Engineer: The target is a DUF5071 domain-containing protein from Brevibacillus.

Target sequence: MEDIKSLIPRDKFDMENVEKLKSLETAVLKPILPDLFEWIQDINWPIAPELAKILVSCGRDIVPELKKALASGDDCWQFACIGWIIKDLASEIVLEIVPDLQRIAYHPNSTEKYCEFDVEAKEILRAIVAI

Starting minibinder sequence: MSKEQAKRVFILFLNYYLKRNISYEDFAENIYFMIERYRPYLGEDANKIKALLDSLVSRGASKREVVDRLIELVKSV

Predicted structure:
Amino acid sequence: MEDIKSLIPRDKFDMENVEKLKSLETAVLKPILPDLFEWIQDINWPIAPELAKILVSCGRDIVPELKKALASGDDCWQFACIGWIIKDLASEIVLEIVPDLQRIAYHPNSTEKYCEFDVEAKEILRAIVAI
Amino acid sequence: MSKEQAKRVFILFLNYYLKRNISYEDFAENIYFMIERYRPYLGEDANKIKALLDSLVSRGASKREVVDRLIELVKSV
């Protein structure tokens, strides 16, 4: 308990803890997934791209937190999720978030349209249908 | 990512950092990291953006002035 919580990144530069997280099994990471998702809300932070890779490796266990981020109204968090997580997830996992992707694709807000998140969501949805 | 997509995302994050209740130090630091993140898509224009940021920070420009000036530059590159 104290060991896994002590591995939550301490600041946006904490590559030491991120490297330790890479070696852990998904079951061990599961209790801190919410905390790890908070650290990717700004993908420009030095630790965030590596954390996103770790989250992808956790598979479907991330789906509840992924849905929260996509529904949060935080456009930068959405950007991180679409570009660094969803595009790398297995198709069967992406199927669990189809309604979230459909909203972005077909009912985007002005920011989502400006940044072309709707275009990206349509591309992801098209790839799933082709399977 | 295209250059135009990178410019749009850059502007998204500038507005985001302006809205956040963070120290000036963290605000500027986030923008410096963002410049390096998008350098592969912006090319030499990243140097122009960094030089403007350096100048604004050194003279104590407000967060709003920093964001407004950087958005203007990003749209023009």

Analyst: Every structure here, and every gain, loss or tie, is computed rather than measured.

Engineer: What happens with arginine in place of Met34, on the binder's second helix?

Analyst: That variant is predicted to bind far worse, so the starting design remains the running best. Methionine rests against the target's Asn44. The arginine cannot be placed reliably, so its contacts are unknown, but a long, charged side chain may be hard to accommodate here.

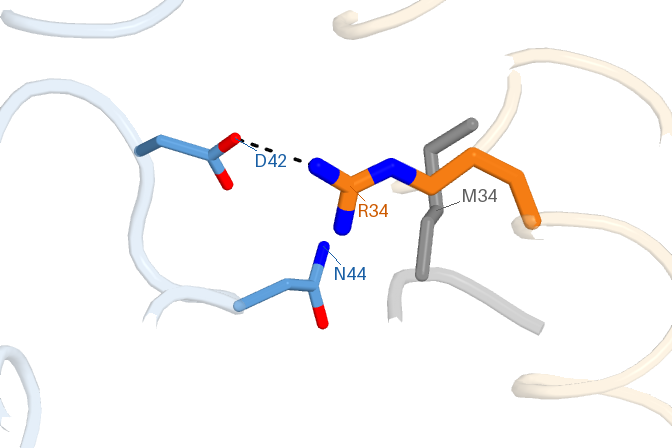
Arginine in place of Met34 near target Asp42 and Asn44, with the old side chain gray, the new one orange and target residues blue. Throughout, dashed lines are the polar contacts of just the one model drawn; some don't hold up in repeat predictions, and the text doesn't count them.

Engineer: And leucine in place of the binder's Phe13, on the first helix?

Analyst: Predicted binding is greatly reduced, and phenylalanine stays. Its ring lies against the target's Asp42, Asn44, Cys76 and Phe79. There is no trustworthy geometry for the leucine variant, though a smaller, branched side chain plausibly cannot span the same surface.

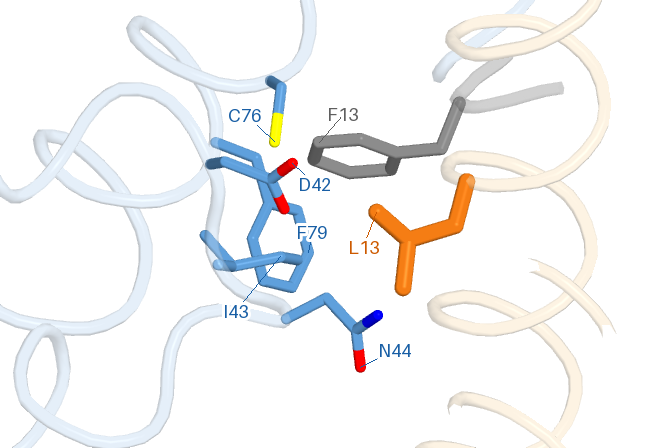
Leucine in place of binder Phe13, with target Asp42, Ile43, Asn44, Cys76 and Phe79.

Engineer: How about aspartate in place of Asn30, on the second helix?

Analyst: It comes out ahead in the prediction and becomes the running best. Asparagine hydrogen-bonds to the target's Lys12 and Trp45. Aspartate keeps the Trp45 bond and forms a salt bridge with Lys12, which seems to outweigh sitting near the like-charged target Asp42. Elsewhere, binder Asp26 also pairs with Lys12, binder Leu12 reaches target Asp75, and binder Gln5 bonds to the backbone of target Cys115.

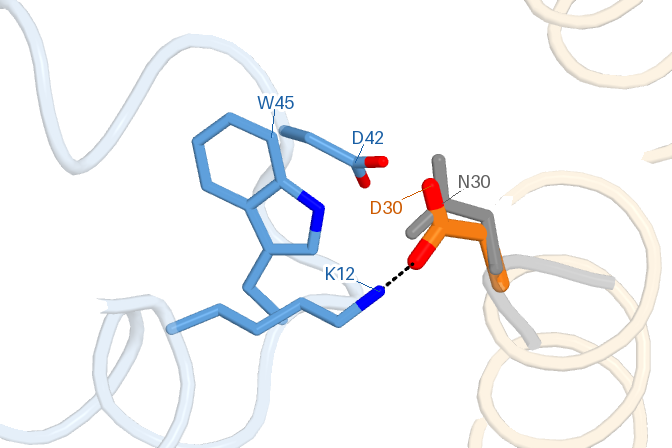
Aspartate in place of Asn30, with target Lys12, Asp42 and Trp45.

Engineer: What does methionine in place of Arg20 do, in the loop between those helices?

Analyst: It falls far behind the running best in the prediction, so arginine is kept. Arg20 forms a salt bridge with the target's Asp42, whereas methionine finds no lasting contact. The pairing of binder Asp26 with target Lys12 also disappears. A positive charge probably helps beside this acidic spot, especially with binder Asp30 now nearby.

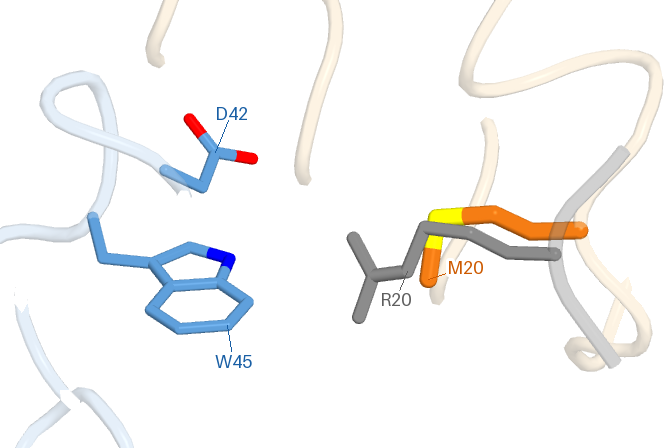
Methionine in place of Arg20, with target Asp42 and Trp45.

Engineer: And serine in place of Ala51, on the third helix?

Analyst: Predicted binding is essentially unchanged, and the change is not carried forward. Neither residue holds a contact with the target. Binder Arg37 gains a hydrogen bond to the backbone of target Trp45, with no evident benefit.

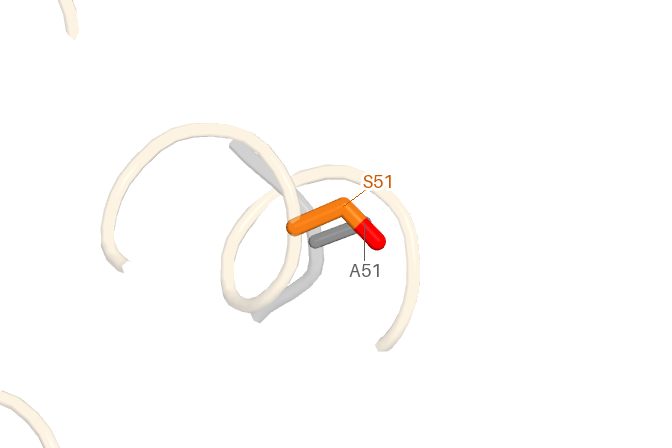
Serine in place of Ala51, with no target residue close enough to draw.

Engineer: Back on the first helix, what about tryptophan in place of Arg8?

Analyst: The variant is predicted to bind much worse and is dropped. Arginine lies against the target's Tyr114 and forms a salt bridge with its Glu116, while tryptophan only grazes target Phe79. Binder Gln5 loses its hydrogen bonds to target Cys115 and Glu120, and binder Leu12 leaves Cys115. The bulky ring may unsettle this end of the helix.

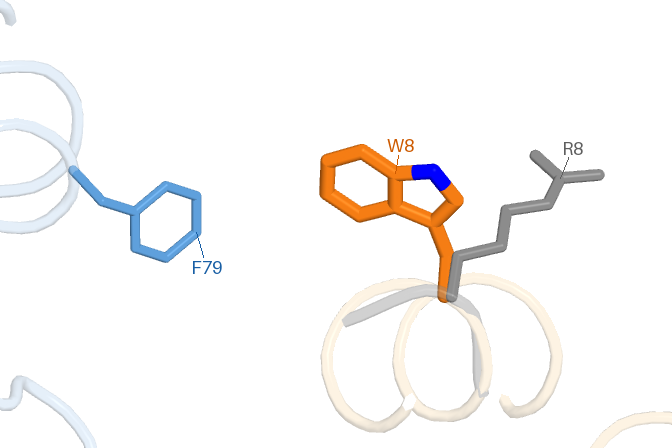
Tryptophan in place of Arg8 near target Phe79, with the old binder laid onto the new pose.

Engineer: How does lysine in place of Arg37 fare, on the second helix?

Analyst: Predicted binding is sharply reduced, so Arg37 stays. Both residues hydrogen-bond to the backbone of target Ile43 and touch its Asn44, but only arginine reaches target Pro49. Farther away, binder Met1 leaves target Phe79, and the Gln5 bonds go. Arginine's broad, flat tip may seat the helix better, since retaining the charge is evidently not enough.

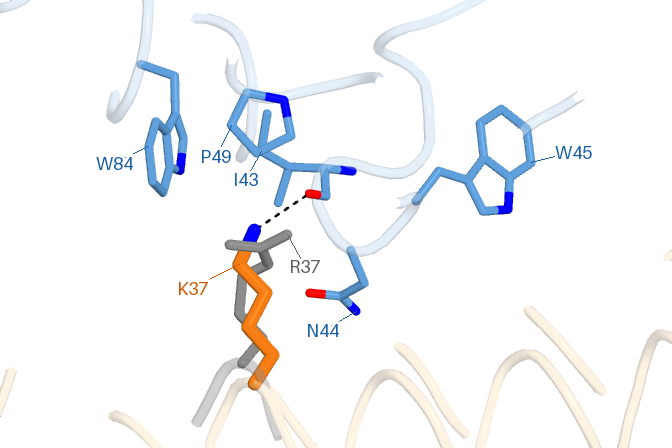
Lysine in place of Arg37, with target Ile43, Asn44, Trp45, Pro49 and Trp84.

Engineer: What about arginine in place of Tyr17, on the first helix?

Analyst: It comes out far behind in the prediction, and tyrosine is retained. Tyr17 leans on the target's Asp42 and hydrogen-bonds to both Asp42 and Asn44. Arginine trades that for a salt bridge with Asp42. Binder Tyr16 now touches Asp42, while binder Arg37 loses its bond to target Ile43. A charge pair apparently cannot replace the fit of the ring and its hydroxyl.

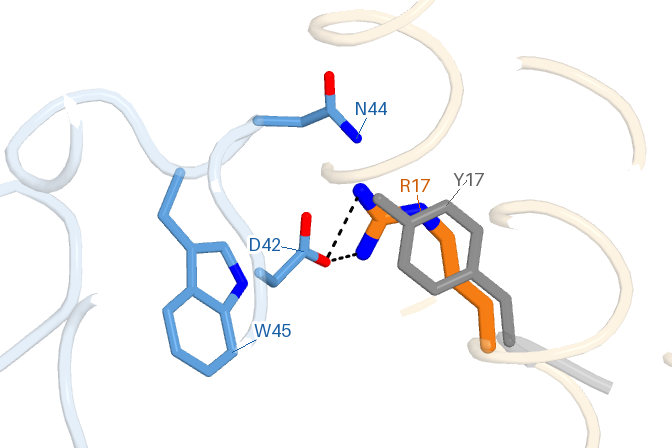
Arginine in place of Tyr17, with target Asp42, Asn44 and Trp45.

Engineer: And glutamine in place of Val9, on the same helix?

Analyst: This one is predicted to bind far worse, so valine remains. Either side chain meets the target's Phe79, but with glutamine, binder Met1 loses that ring and Gln5 loses its bonds. The local contact alone does not explain the drop, though a longer, polar residue may suit the aromatic surface less well than compact valine.

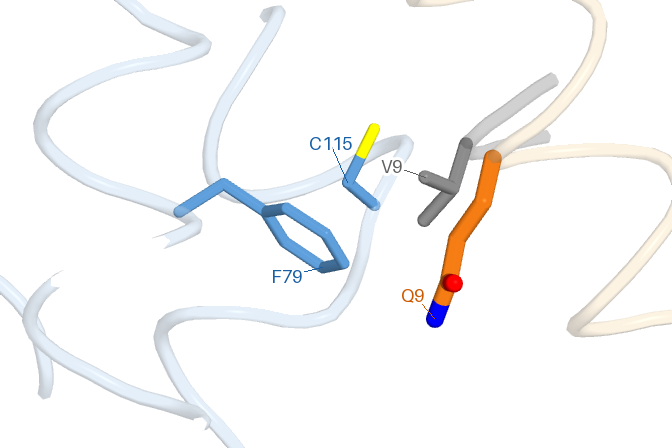
Glutamine in place of Val9, with target Phe79 and Cys115.

Engineer: What comes of arginine in place of Tyr16, farther along that helix?

Analyst: The prediction puts it about level with the running best, which keeps tyrosine. Both residues lie against the target's Cys76, and arginine adds a salt bridge with target Asp74. The cost of drawing charged groups away from water may cancel that attraction.

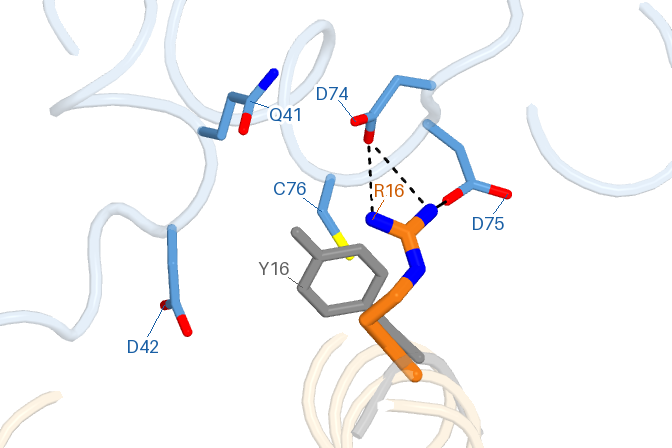
Arginine in place of Tyr16, with target Gln41, Asp42, Asp74, Asp75 and Cys76.

Engineer: How about alanine in place of Arg8?

Analyst: Predicted binding is about the same, and Arg8 is retained. Alanine gives up the salt bridge with target Glu116 but still touches target Tyr114, along with Cys115. That bridge therefore looks dispensable, which suggests that tryptophan's trouble here comes from bulk rather than lost charge.

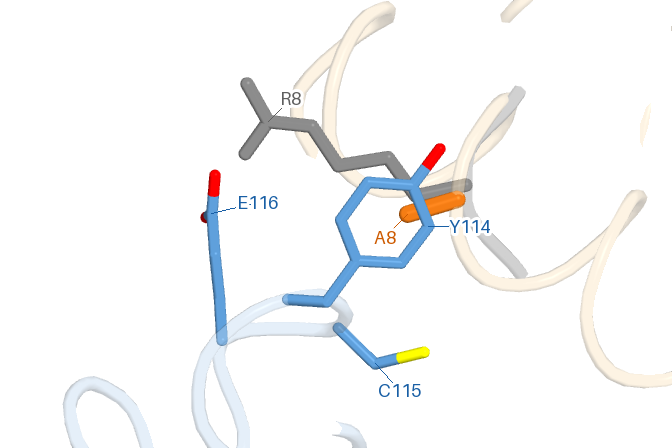
Alanine in place of Arg8, with target Tyr114, Cys115 and Glu116.

Engineer: On the second helix, what does leucine in place of Phe33 do?

Analyst: Predicted binding is improved, and Leu33 joins Asp30 in the running best. Phenylalanine sits against the target's Phe13 and Pro46. Leucine keeps those contacts and also touches target Lys12, so its branched shape may fit this hydrophobic patch better. The gain comes despite losing the binder's Gln5 bonds and Asp26 salt bridge, so those losses are unlikely to explain the earlier setbacks by themselves.

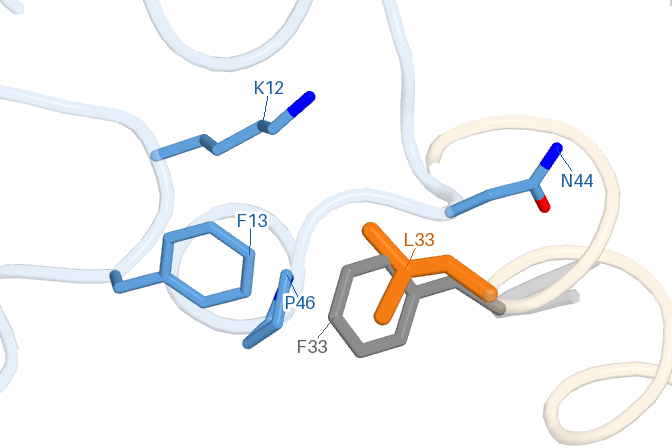
Leucine in place of Phe33, with target Lys12, Phe13, Asn44 and Pro46.

Engineer: And serine in place of Asp30?

Analyst: That variant lands far behind in the prediction, so aspartate stays. Serine merely brushes the target's Lys12, without the salt bridge or the hydrogen bond to target Trp45. Binder Arg37 also comes away from target Asn44. Serine seems too short to connect the partners that asparagine and aspartate both reach, and it has no charge.

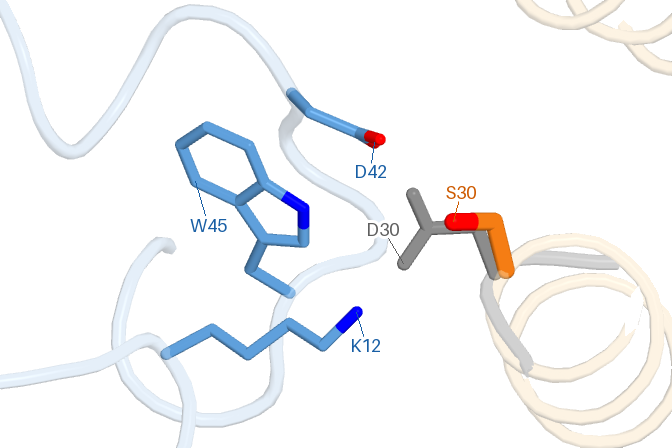
Serine in place of Asp30, with target Lys12, Asp42 and Trp45.

Engineer: Next door, what about tryptophan in place of Glu29?

Analyst: It is predicted to bind worse and is set aside. Glutamate lies along the target's Lys12 and Phe13, forming a salt bridge with the lysine. Tryptophan keeps only the Phe13 contact. Binder Asp26 pairs with Lys12 again, but apparently does not make up the difference.

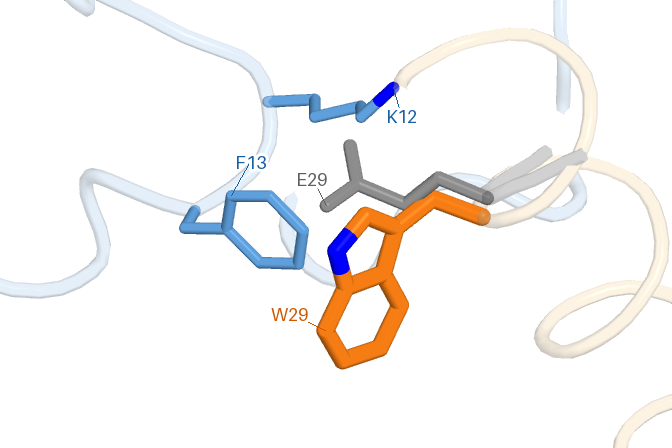
Tryptophan in place of Glu29, with target Lys12 and Phe13.

Engineer: What happens with asparagine in place of Asp54, on the third helix?

Analyst: There is no real difference in predicted binding, and the running best stands. Neither side chain engages the target consistently, which probably explains why removing this charge matters so little.

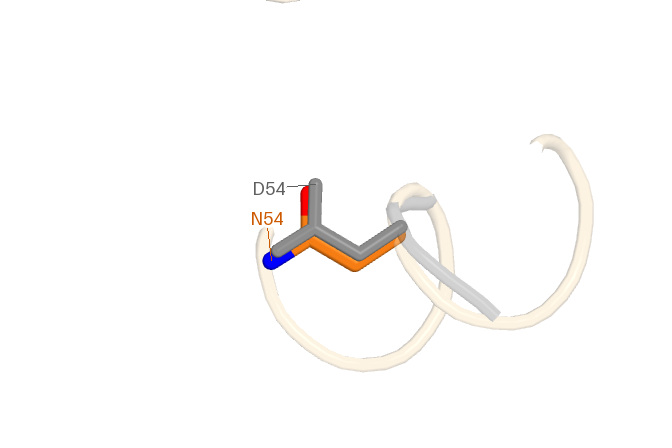
Asparagine in place of Asp54, with no target residue near enough to show.

Engineer: How does alanine in place of Leu33 compare?

Analyst: Predicted binding drops steeply, so leucine is kept. Its contacts with the target's Lys12, Phe13 and Pro46 give way to a glancing touch on target Asn44. The Gln5 bonds return and binder Val9 reaches target Cys115, without rescuing the variant. A methyl group is probably too small to cover this patch.

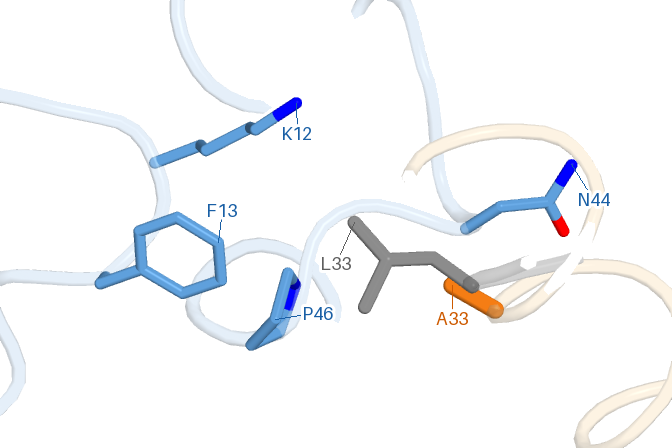
Alanine in place of Leu33, with target Lys12, Phe13, Asn44 and Pro46.

Engineer: And alanine in place of Met34?

Analyst: The variant is predicted to bind better and becomes the running best. Alanine rests against the target's Asn44 just as methionine does, so the contacts do not explain the gain. A small, helix-favoring residue may leave Asn44 more room, which would also fit arginine's poor result here.

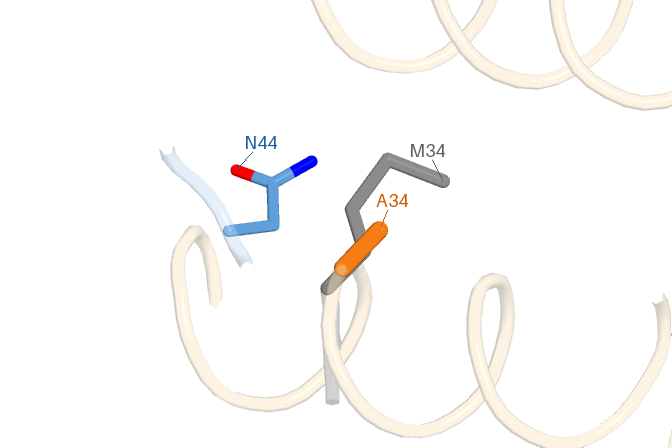
Alanine in place of Met34, with target Asn44.

Engineer: Which design is best overall?

Analyst: The one with aspartate in place of Asn30, leucine in place of Phe33 and alanine in place of Met34, all on the second helix. It is predicted to bind far better than the start, and its interface is modelled with confidence.

Final sequence: MSKEQAKRVFILFLNYYLKRNISYEDFAEDIYLAIERYRPYLGEDANKIKALLDSLVSRGASKREVVDRLIELVKSV

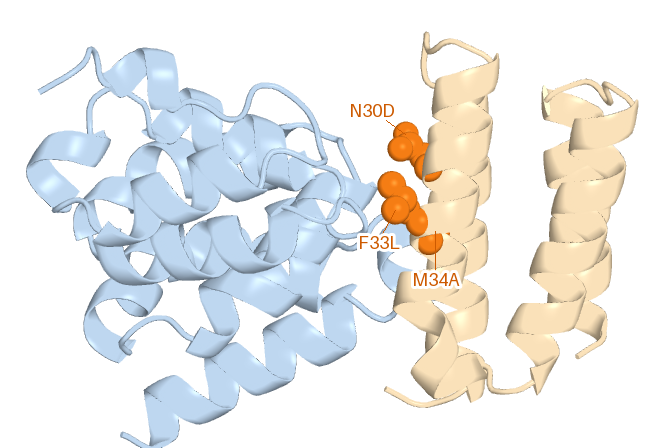
The whole final complex, with the target pale blue, the binder pale orange and the side chains that differ from the start as orange spheres.

Engineer: So what does this target want from a binder?

Analyst: On the binder's first helix, the predictions favor compact, nonpolar Val9 against target Phe79, aromatic Phe13 across the middle of the site, and Tyr17 hydrogen-bonding to target Asp42 and Asn44. Position 8 tolerates alanine and position 16 tolerates arginine. In the following loop, Arg20 is favored over methionine, although its salt bridge is not among the final model's contacts.

On the second helix, they favor acidic Glu29 and Asp30 around target Lys12, a medium-sized hydrophobic residue at 33 against target Phe13 and Pro46, a small one at 34, and Arg37 reaching target Ile43 and Pro49. Binder Met1, Leu12 and Tyr38 also make contact, but no variant tests them.

The predictions argue against tryptophan at 8 or 29, glutamine at 9, leucine at 13, arginine at 17 or 34, serine at 30, alanine at 33 and lysine at 37. A new salt bridge alone does not ensure a predicted gain, and side-chain size has to be judged position by position, even between neighbors.